The target, an olfactory protein-like sequence from Bufo: MLQITASILLLLFIQCQAGEVKVQDNFDTGKFMGMWYALMAASNCPMFEEMKAHMTRPIVVYTMHGKTVKTSMAFRGPEGCAQMDDIMETLAPGHYKHKSESHHFHTAKGDSELTIVHTNYNSHAMEFRRTAHPGGTCITVNLQGRNTDLPEEVKAKFIDYIQHLGLSEKDMTIFSKGEECIPK

The starting design, a 90-residue minibinder: MKKYKVFIAKYKDFFVIGLIVIDKDKKEITEPFFEFYYNPEEDILLNASGEEIDLDDEDDEDYKEYEPVKEVLKKIVKKVLKEYLKEKKK

Co-folded model of the target and the binder:
């Protein structure tokens, strides 16, 4: 009995500590809302390399709708501006889940959890996303700015963070400047 | 007239197929995006949630939301399987 309990506690402890992603301390949802430029990203998700090759710097708008948060992402694709929307359930401030019924926006994606892991609200934010899919799970980290300029120390912090997650600069992209597509 | 932007990547035992439906005659604010996982060894097509899709089952109401991409997805899957079988014979 005691050995079984200790083994279960060790497994639970490892799962809680290893790979845990925490929301920004004292996260203020209202201050976070609004427009962000997606400036850098890193991911091991299956479509990341293919998707990034076909878009310029995305712009994302977050809006609150009761207990949900809507994300509207727009980018310049080969045939002009494109926009993709998602509606997420709020699990806690700064911690959201992709709702499976988001098929209403013609988006058939697997379950994902989004965590705002760092932000000072008026300059930069770092977003962590974990996505489930038939082959397992994958992660994406986005570095966002209120404008297109980021201090070198913020970029260095992003690189350090993704390396801590097992990603490297080969898994990373810096989105090229292009036509700004503002979400509507 | 609808157009499709197709993204295909290899991932483990899957070809991951991304589809954006572009209909410039519609004044839609958002463009639908679909993601599928195709295992050519088993000839099994999954949606992003891991549910198997049978594209020839016209009576399955659970898959009505895939109607915009159903025919183009059939063509893509057949092409991927054909190319996979050619490479496997080498």
């Amino acid at each position: 009995m005691l050995q079984i309990t200790a083994s279960i506690l060790l497994l639970l402890f490892i799962q809680c500590q290893a790979g845990e992603v925490k929301v920004q301390d004292n996260f203020d949802t209202g201050k976070f809302m609004g427009m962000w430029y997606a400036l850098m990203a890193a991911s091991n998700c299956p479509m990341f390399e293919e998707m990034k090759a076909h878009m310029t710097r995305p712009i994302v708008v977050y809006t609150m709708h009761g207990k949900t948060v809507k994300t509207s992402m727009a980018f310049r694709g080969p045939e002009g501006c494109a926009q993709m929307d998602d509606i997420m359930e709020t699990l806690a401030p700064g911690h959201y889940k992709h709702k499976s019924e988001s098929h209403h926006f013609h988006t058939a994606k697997g379950d994902s959890e989004l965590t705002i892991v760092h932000t000072n609200y008026n300059s930069h934010a770092m977003e962590f996303r974990r996505t489930a899919h038939p082959g397992g799970t994958c992660i994406t980290v986005n570095l966002q700015g209120r404008n297109t300029d980021l201090p070198e120390e913020v970029k260095a912090k992003f690189i350090d963070y993704i390396q801590h997650l097992g990603l490297s600069e080969k898994d990373m992209t810096i989105f090229s400047k292009g036509e700004e597509c503002i979400p509507k | 007239m609808k157009k499709y932007k197709v993204f295909i990547a290899k991932y483990k035992d899957f070809f991951v197929i991304g589809l954006i439906v572009i209909d410039k005659d519609k004044k839609e604010i958002t463009e639908p995006f679909f993601e599928f996982y195709y295992n050519p060894e088993e000839d099994i097509l999954l949606n992003a949630s891991g549910e198997e899709i049978d594209l020839d089952d016209e009576d399955d109401e659970d898959y009505k939301e895939y109607e915009p991409v159903k025919e183009v997805l059939k063509k893509i899957v057949k092409k991927v399987l054909k190319e996979y079988l050619k490479e496997k014979k080498k």

The site on the target includes an exposed, largely nonpolar patch around Pro46, Met47, Met51 and His54, a strand running from Cys81 to Met84, and loops around His106 and Pro134. The binder meets it mainly with its own strands. All complexes described here are computer models, and every binding outcome is predicted from them rather than measured. Each variant is built on, and compared with, the template, the best design so far.

I22V/F33I is predicted to bind more weakly than the starting design. On binder strand 4, Phe33 lies against the target's Met51 and Met84 and forms a backbone hydrogen bond with His106. Isoleucine keeps only Met84, and Val22 gains the target's Glu79. The smaller side chain at 33 may span the methionines poorly, though neither mutation is tested alone.

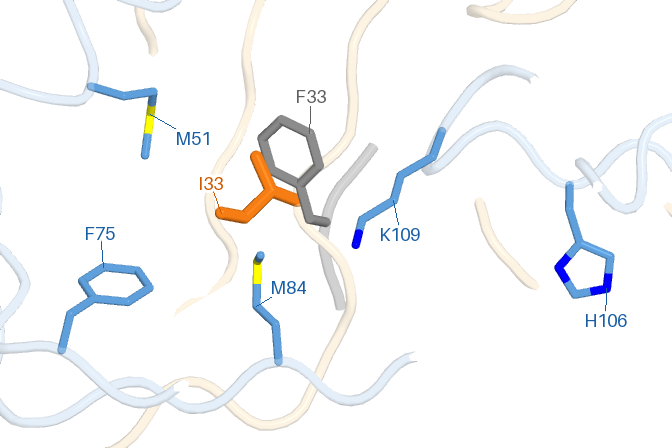
F33I near target Met51, Met84 and His106, with the old side chain gray, the new one orange and target residues blue. Throughout, dashed lines are the polar contacts of just the one model drawn; the discussion ignores those that don't recur across predictions.

V16L/F34Y is expected to hurt badly, and no reliable complex emerges. In the template, Val16 on strand 2 sits against the target's Pro46 and Met47, while Phe34 only grazes His106. A longer leucine might crowd the valine's niche.

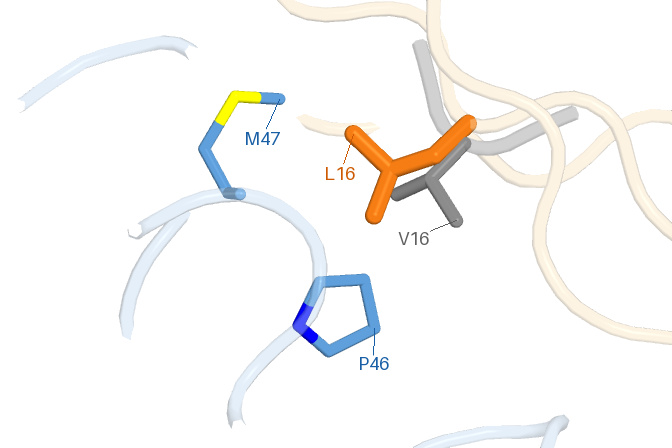
V16L beside target Pro46 and Met47.

F7L/F34Y/Y37W leaves predicted binding about the same. Leu7 on strand 1 preserves the phenylalanine's contacts with target Met47, Glu50, Met51 and His54, and Tyr34 settles against His106. On strand 4, Trp37 adds the target's Pro46 to His133 and Pro134, while the binder's Val16 loses Pro46. Since F34Y is tolerated here, V16L is the likelier cause of the previous loss.

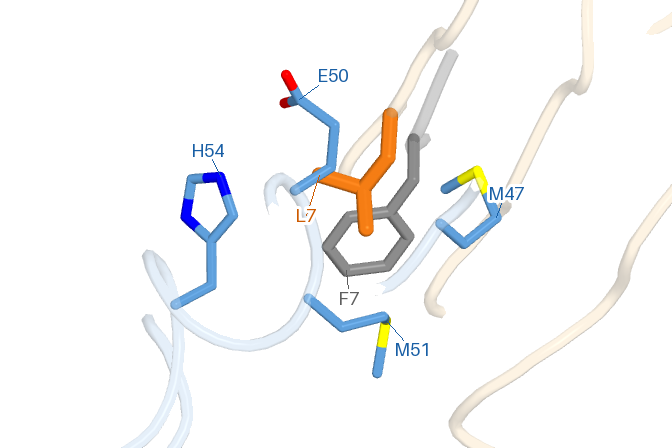
F7L among target Met47, Glu50, Met51 and His54.

K24V/E31P/A48N is also expected to make little difference. Val24 gives up a salt bridge to target Glu79. Pro31, lacking an amide hydrogen, loses the backbone bond to target Gln83, but the binder's Ile29 forms one instead. In a binder loop, Asn48 exchanges contact with target Lys109 for a hydrogen bond to the Thr107 backbone. These gains and losses may cancel.

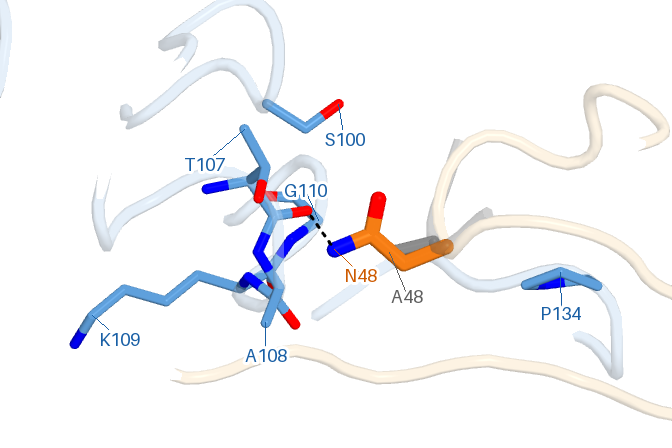
A48N near target Thr107, Lys109 and Gly110.

K3N/F7Y/A9I/F33Q is predicted to bind far more weakly, with no dependable binding arrangement. Lys3 and Ala9 make only glancing contact in the template, but both phenylalanines rest on target methionines. Added polarity at 7 and 33, or extra bulk at 9, could be responsible.

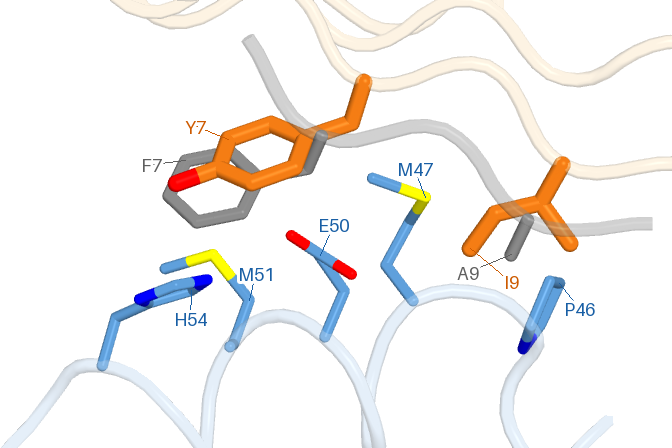
F7Y and A9I facing target Pro46, Met47, Glu50, Met51 and His54.

F33Y/F34Y is expected to be a stronger binder and becomes the template. Tyr33 retains the target's Met84, leaves Met51, and shifts its backbone hydrogen bond from His106 to Ala108, which Tyr34 just brushes. Keeping a ring at 33 may preserve packing while the strand pairs differently with the target loop, although these contacts do not clearly explain the gain.

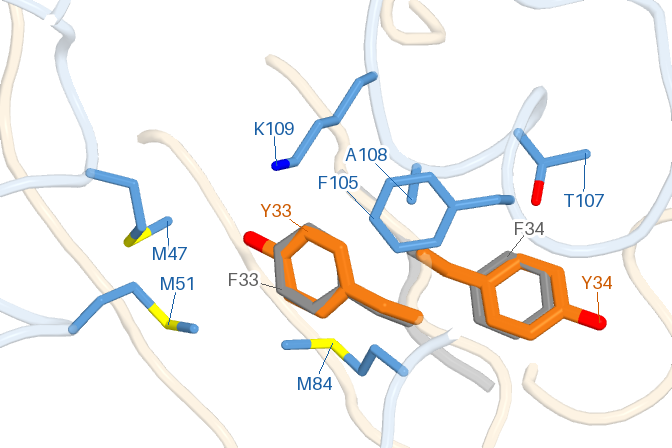
F33Y and F34Y with target Met51, Met84, Phe105 and Ala108.

With Y33E/N47S, predicted binding is much weaker. Glu33 touches the target's Met51 and Met84 but loses the backbone bond to Ala108. Binder position 47 remains at the fringe of target Pro134. The probable cost is replacing a ring with a carboxylate beside methionines, which cannot compensate its charge.

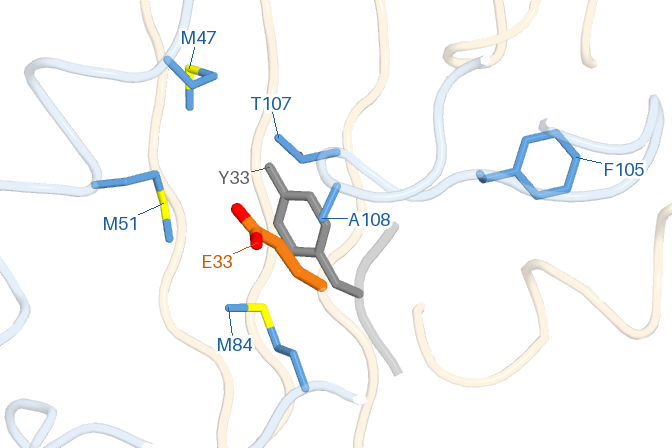
Y33E near target Met51, Met84 and Ala108.

A9Y/Y11W/E28D is expected to hurt severely and yields no trustworthy complex. In the template, Tyr11 lies against target Pro46, His133 and Gly135, Ala9 skims Pro46, Met47 and Glu50, and Glu28 has no lasting partner. Enlarging two neighboring side chains on strand 1 may overfill the space.

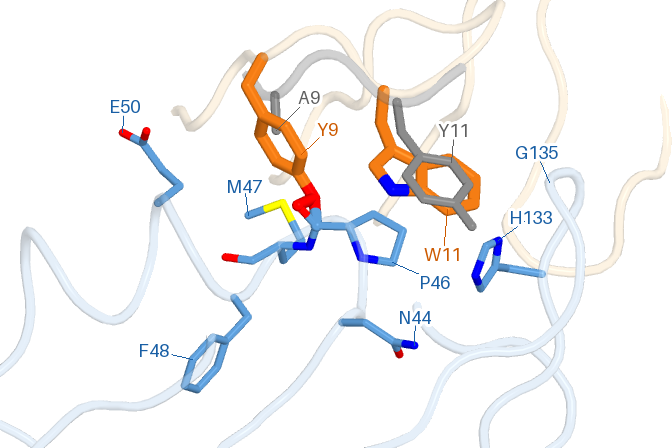
Y11W and A9Y near target Pro46, Met47, His133 and Gly135.

Y33E/Y34G/E65K is predicted to bind more weakly. The binder shifts, Glu33 loses the target's Met84 and the bond to Ala108, and Lys65 lets go of target Thr107. Glycine at 34 may also loosen the strand. Why this variant suffers less than Y33E/N47S is unclear.

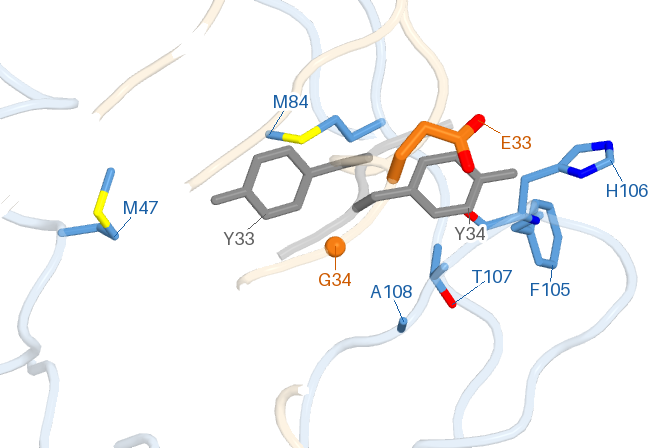
Y33E and Y34G near target Met84, Thr107 and Ala108.

K12Y/F14L/Y33N/E65I is expected to be a far weaker binder, and the complex cannot be modeled with confidence. The mutations alter side chains that contact the target at Gly135, Pro134, Met84 and Thr107, respectively. Loss of the ring at 33 is a recurring suspect, but the blame cannot be assigned.

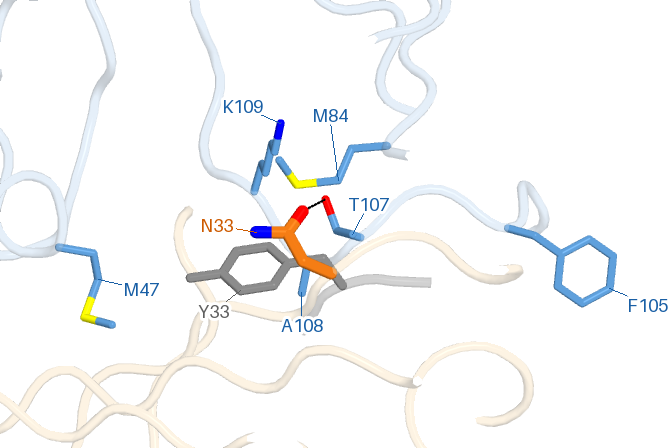
Y33N near target Met84, Thr107 and Ala108.

Y11I/E31R/Y33V/Y34N is expected to hurt. As the binder shifts, Ile11 keeps target Pro46 and His133 but loses Gly135. Arg31 loses Ala82 and the backbone bond to Gln83, Val33 no longer reaches Met84, and Asn34 merely skirts the target's Phe105 loop. Weaker packing and lost backbone pairing probably both contribute.

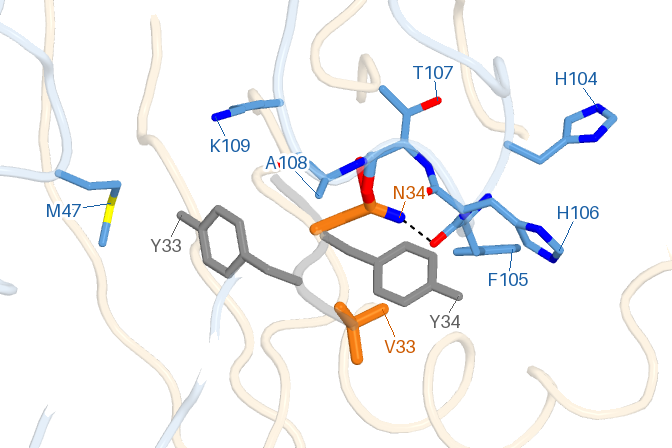
Y33V and Y34N along target His104 to Lys109.

F7K/Y11D/E28R/E35F is predicted to bind much more weakly. In a shifted complex, Lys7 keeps target Met47 and Glu50 but loses Met51 and His54, and Asp11 scarcely reaches the tyrosine's former partners. Phe35 finds the target's Met47 and Met51, and Arg28 hydrogen-bonds to Gln83, though close to the like-charged Lys184. These additions apparently cannot offset putting charges where rings covered nonpolar surface.

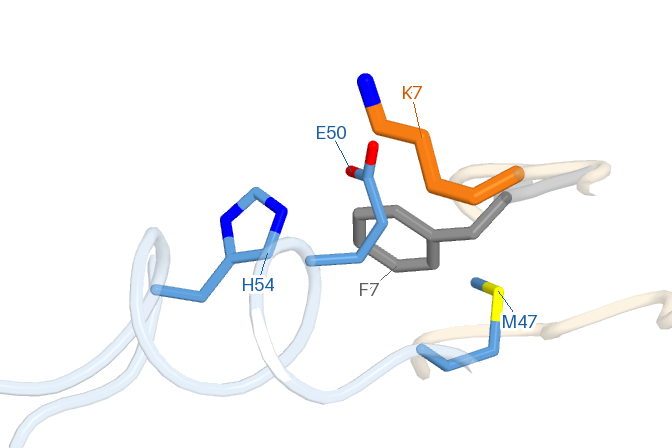
F7K near target Met47, Glu50 and His54, with the old binder overlaid on the new pose.

E31A/Y37W/E51H/Y66E is predicted to bind more tightly and is adopted as the template. Ala31 keeps the backbone bond to target Gln83, which therefore needs no glutamate side chain, and Trp37 again adds Pro46. Two previously unengaged binder loop positions join in: His51 meets target Ser102, and Glu66 meets Phe105 and His106. The binder's Phe36 also reaches Phe105. Because Y37W appeared earlier without net benefit, wider coverage of this target loop is a plausible explanation.

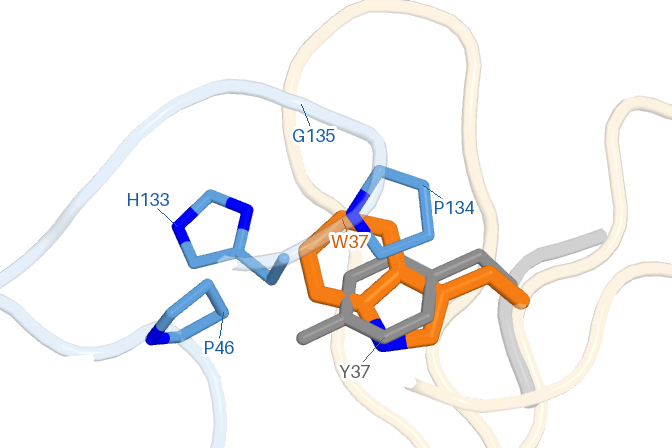
Y37W beside target Pro46, His133 and Pro134.

I22F/E28G/N47L is expected to help, and it becomes the template. On strand 2, Ile22 touched target Glu79, whereas Phe22 spreads across Phe75, Gly77, Pro78 and Ala82. On strand 5, Leu47 trades the asparagine's hydrogen bonds to the target backbone at Ser102 and His104 for contact with Phe105. Gly28 stays unengaged, and the binder's Lys24 loses its salt bridge. Newly buried nonpolar surface seems to outweigh the lost polar interactions, though no single mutation can be credited.

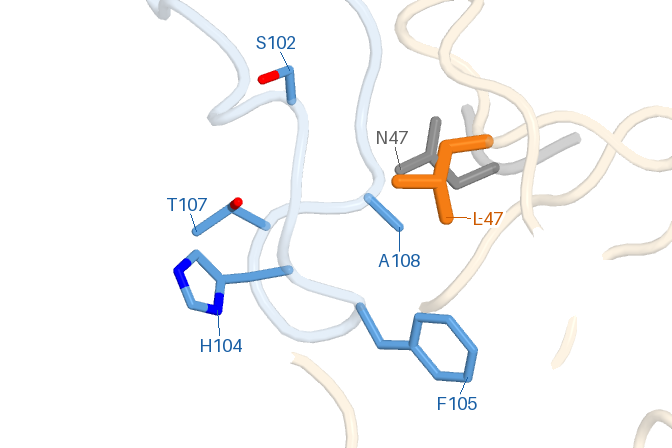
N47L near target Ser102, His104 and Phe105.

A9V/F14Y/D62F is predicted to bind about as well as the template, which is retained. Val9 adds target Glu50 to Met47, and Tyr14 rests more fully on Pro134. However, Phe62 loses the aspartate's contact with target His103, and the binder's Tyr11 loses His133 and Gly135, perhaps evening the balance.

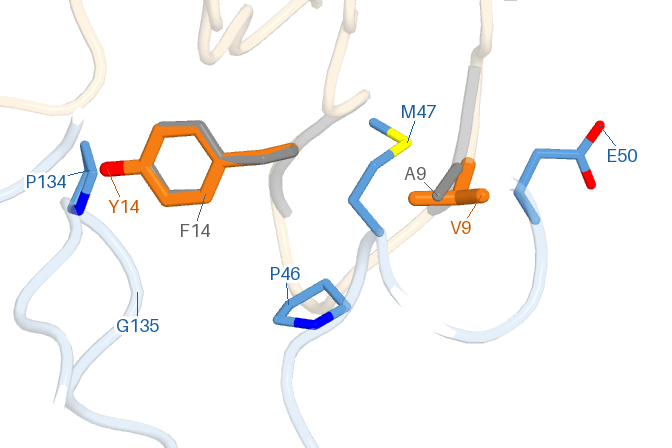
A9V and F14Y near target Met47, Glu50 and Pro134.

A9V/K27D brings no appreciable change in expected binding and is not kept. Val9 again reaches target Glu50, and the backbone of Asp27, in a binder loop, hydrogen-bonds to target Lys184. Position 9 thus appears to accept a modest enlargement without profiting from it.

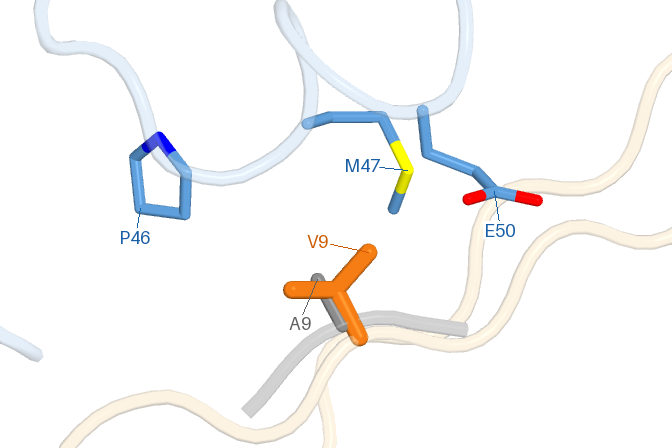
A9V beside target Pro46, Met47 and Glu50.

The best design overall carries I22F/E28G/E31A/F33Y/F34Y/Y37W/N47L/E51H/Y66E. It is predicted to bind far more tightly than the starting design, through a confidently modeled interface.

Its sequence is: MKKYKVFIAKYKDFFVIGLIVFDKDKKGITAPYYEFWYNPEEDILLLASGHEIDLDDEDDEDYKEEEPVKEVLKKIVKKVLKEYLKEKKK

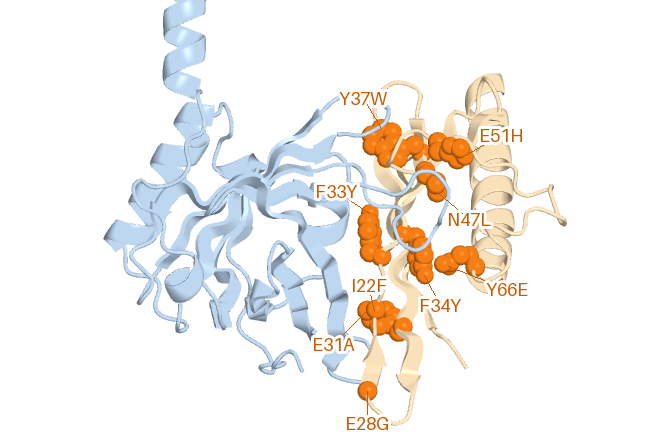
The final complex, with the target pale blue, the binder pale orange and side chains that differ from the start as orange spheres.

For this target, the predictions favor broad nonpolar coverage supported by backbone pairing. The binder should offer phenylalanine or leucine at 7 for the target's Met47 and Met51, and an aromatic ring at 33 for Met84. Rings at 11 and 37 suit the target's Pro46 and His133, and phenylalanine at 22 suits Phe75 and Pro78. Target Phe105 is best surrounded, here by binder residues including Tyr34, Phe36, Leu47 and Tyr63, with Glu66 hydrogen-bonding to the adjacent His106. The backbone at binder positions 29 and 31 should pair with target Gln83, while the salt bridge to Glu79 appears dispensable.

The changes to avoid, inferred from variants with several mutations each, are loss of the ring at binder position 33, charges at 7 or 11, and side chains larger than valine at 9 or 16.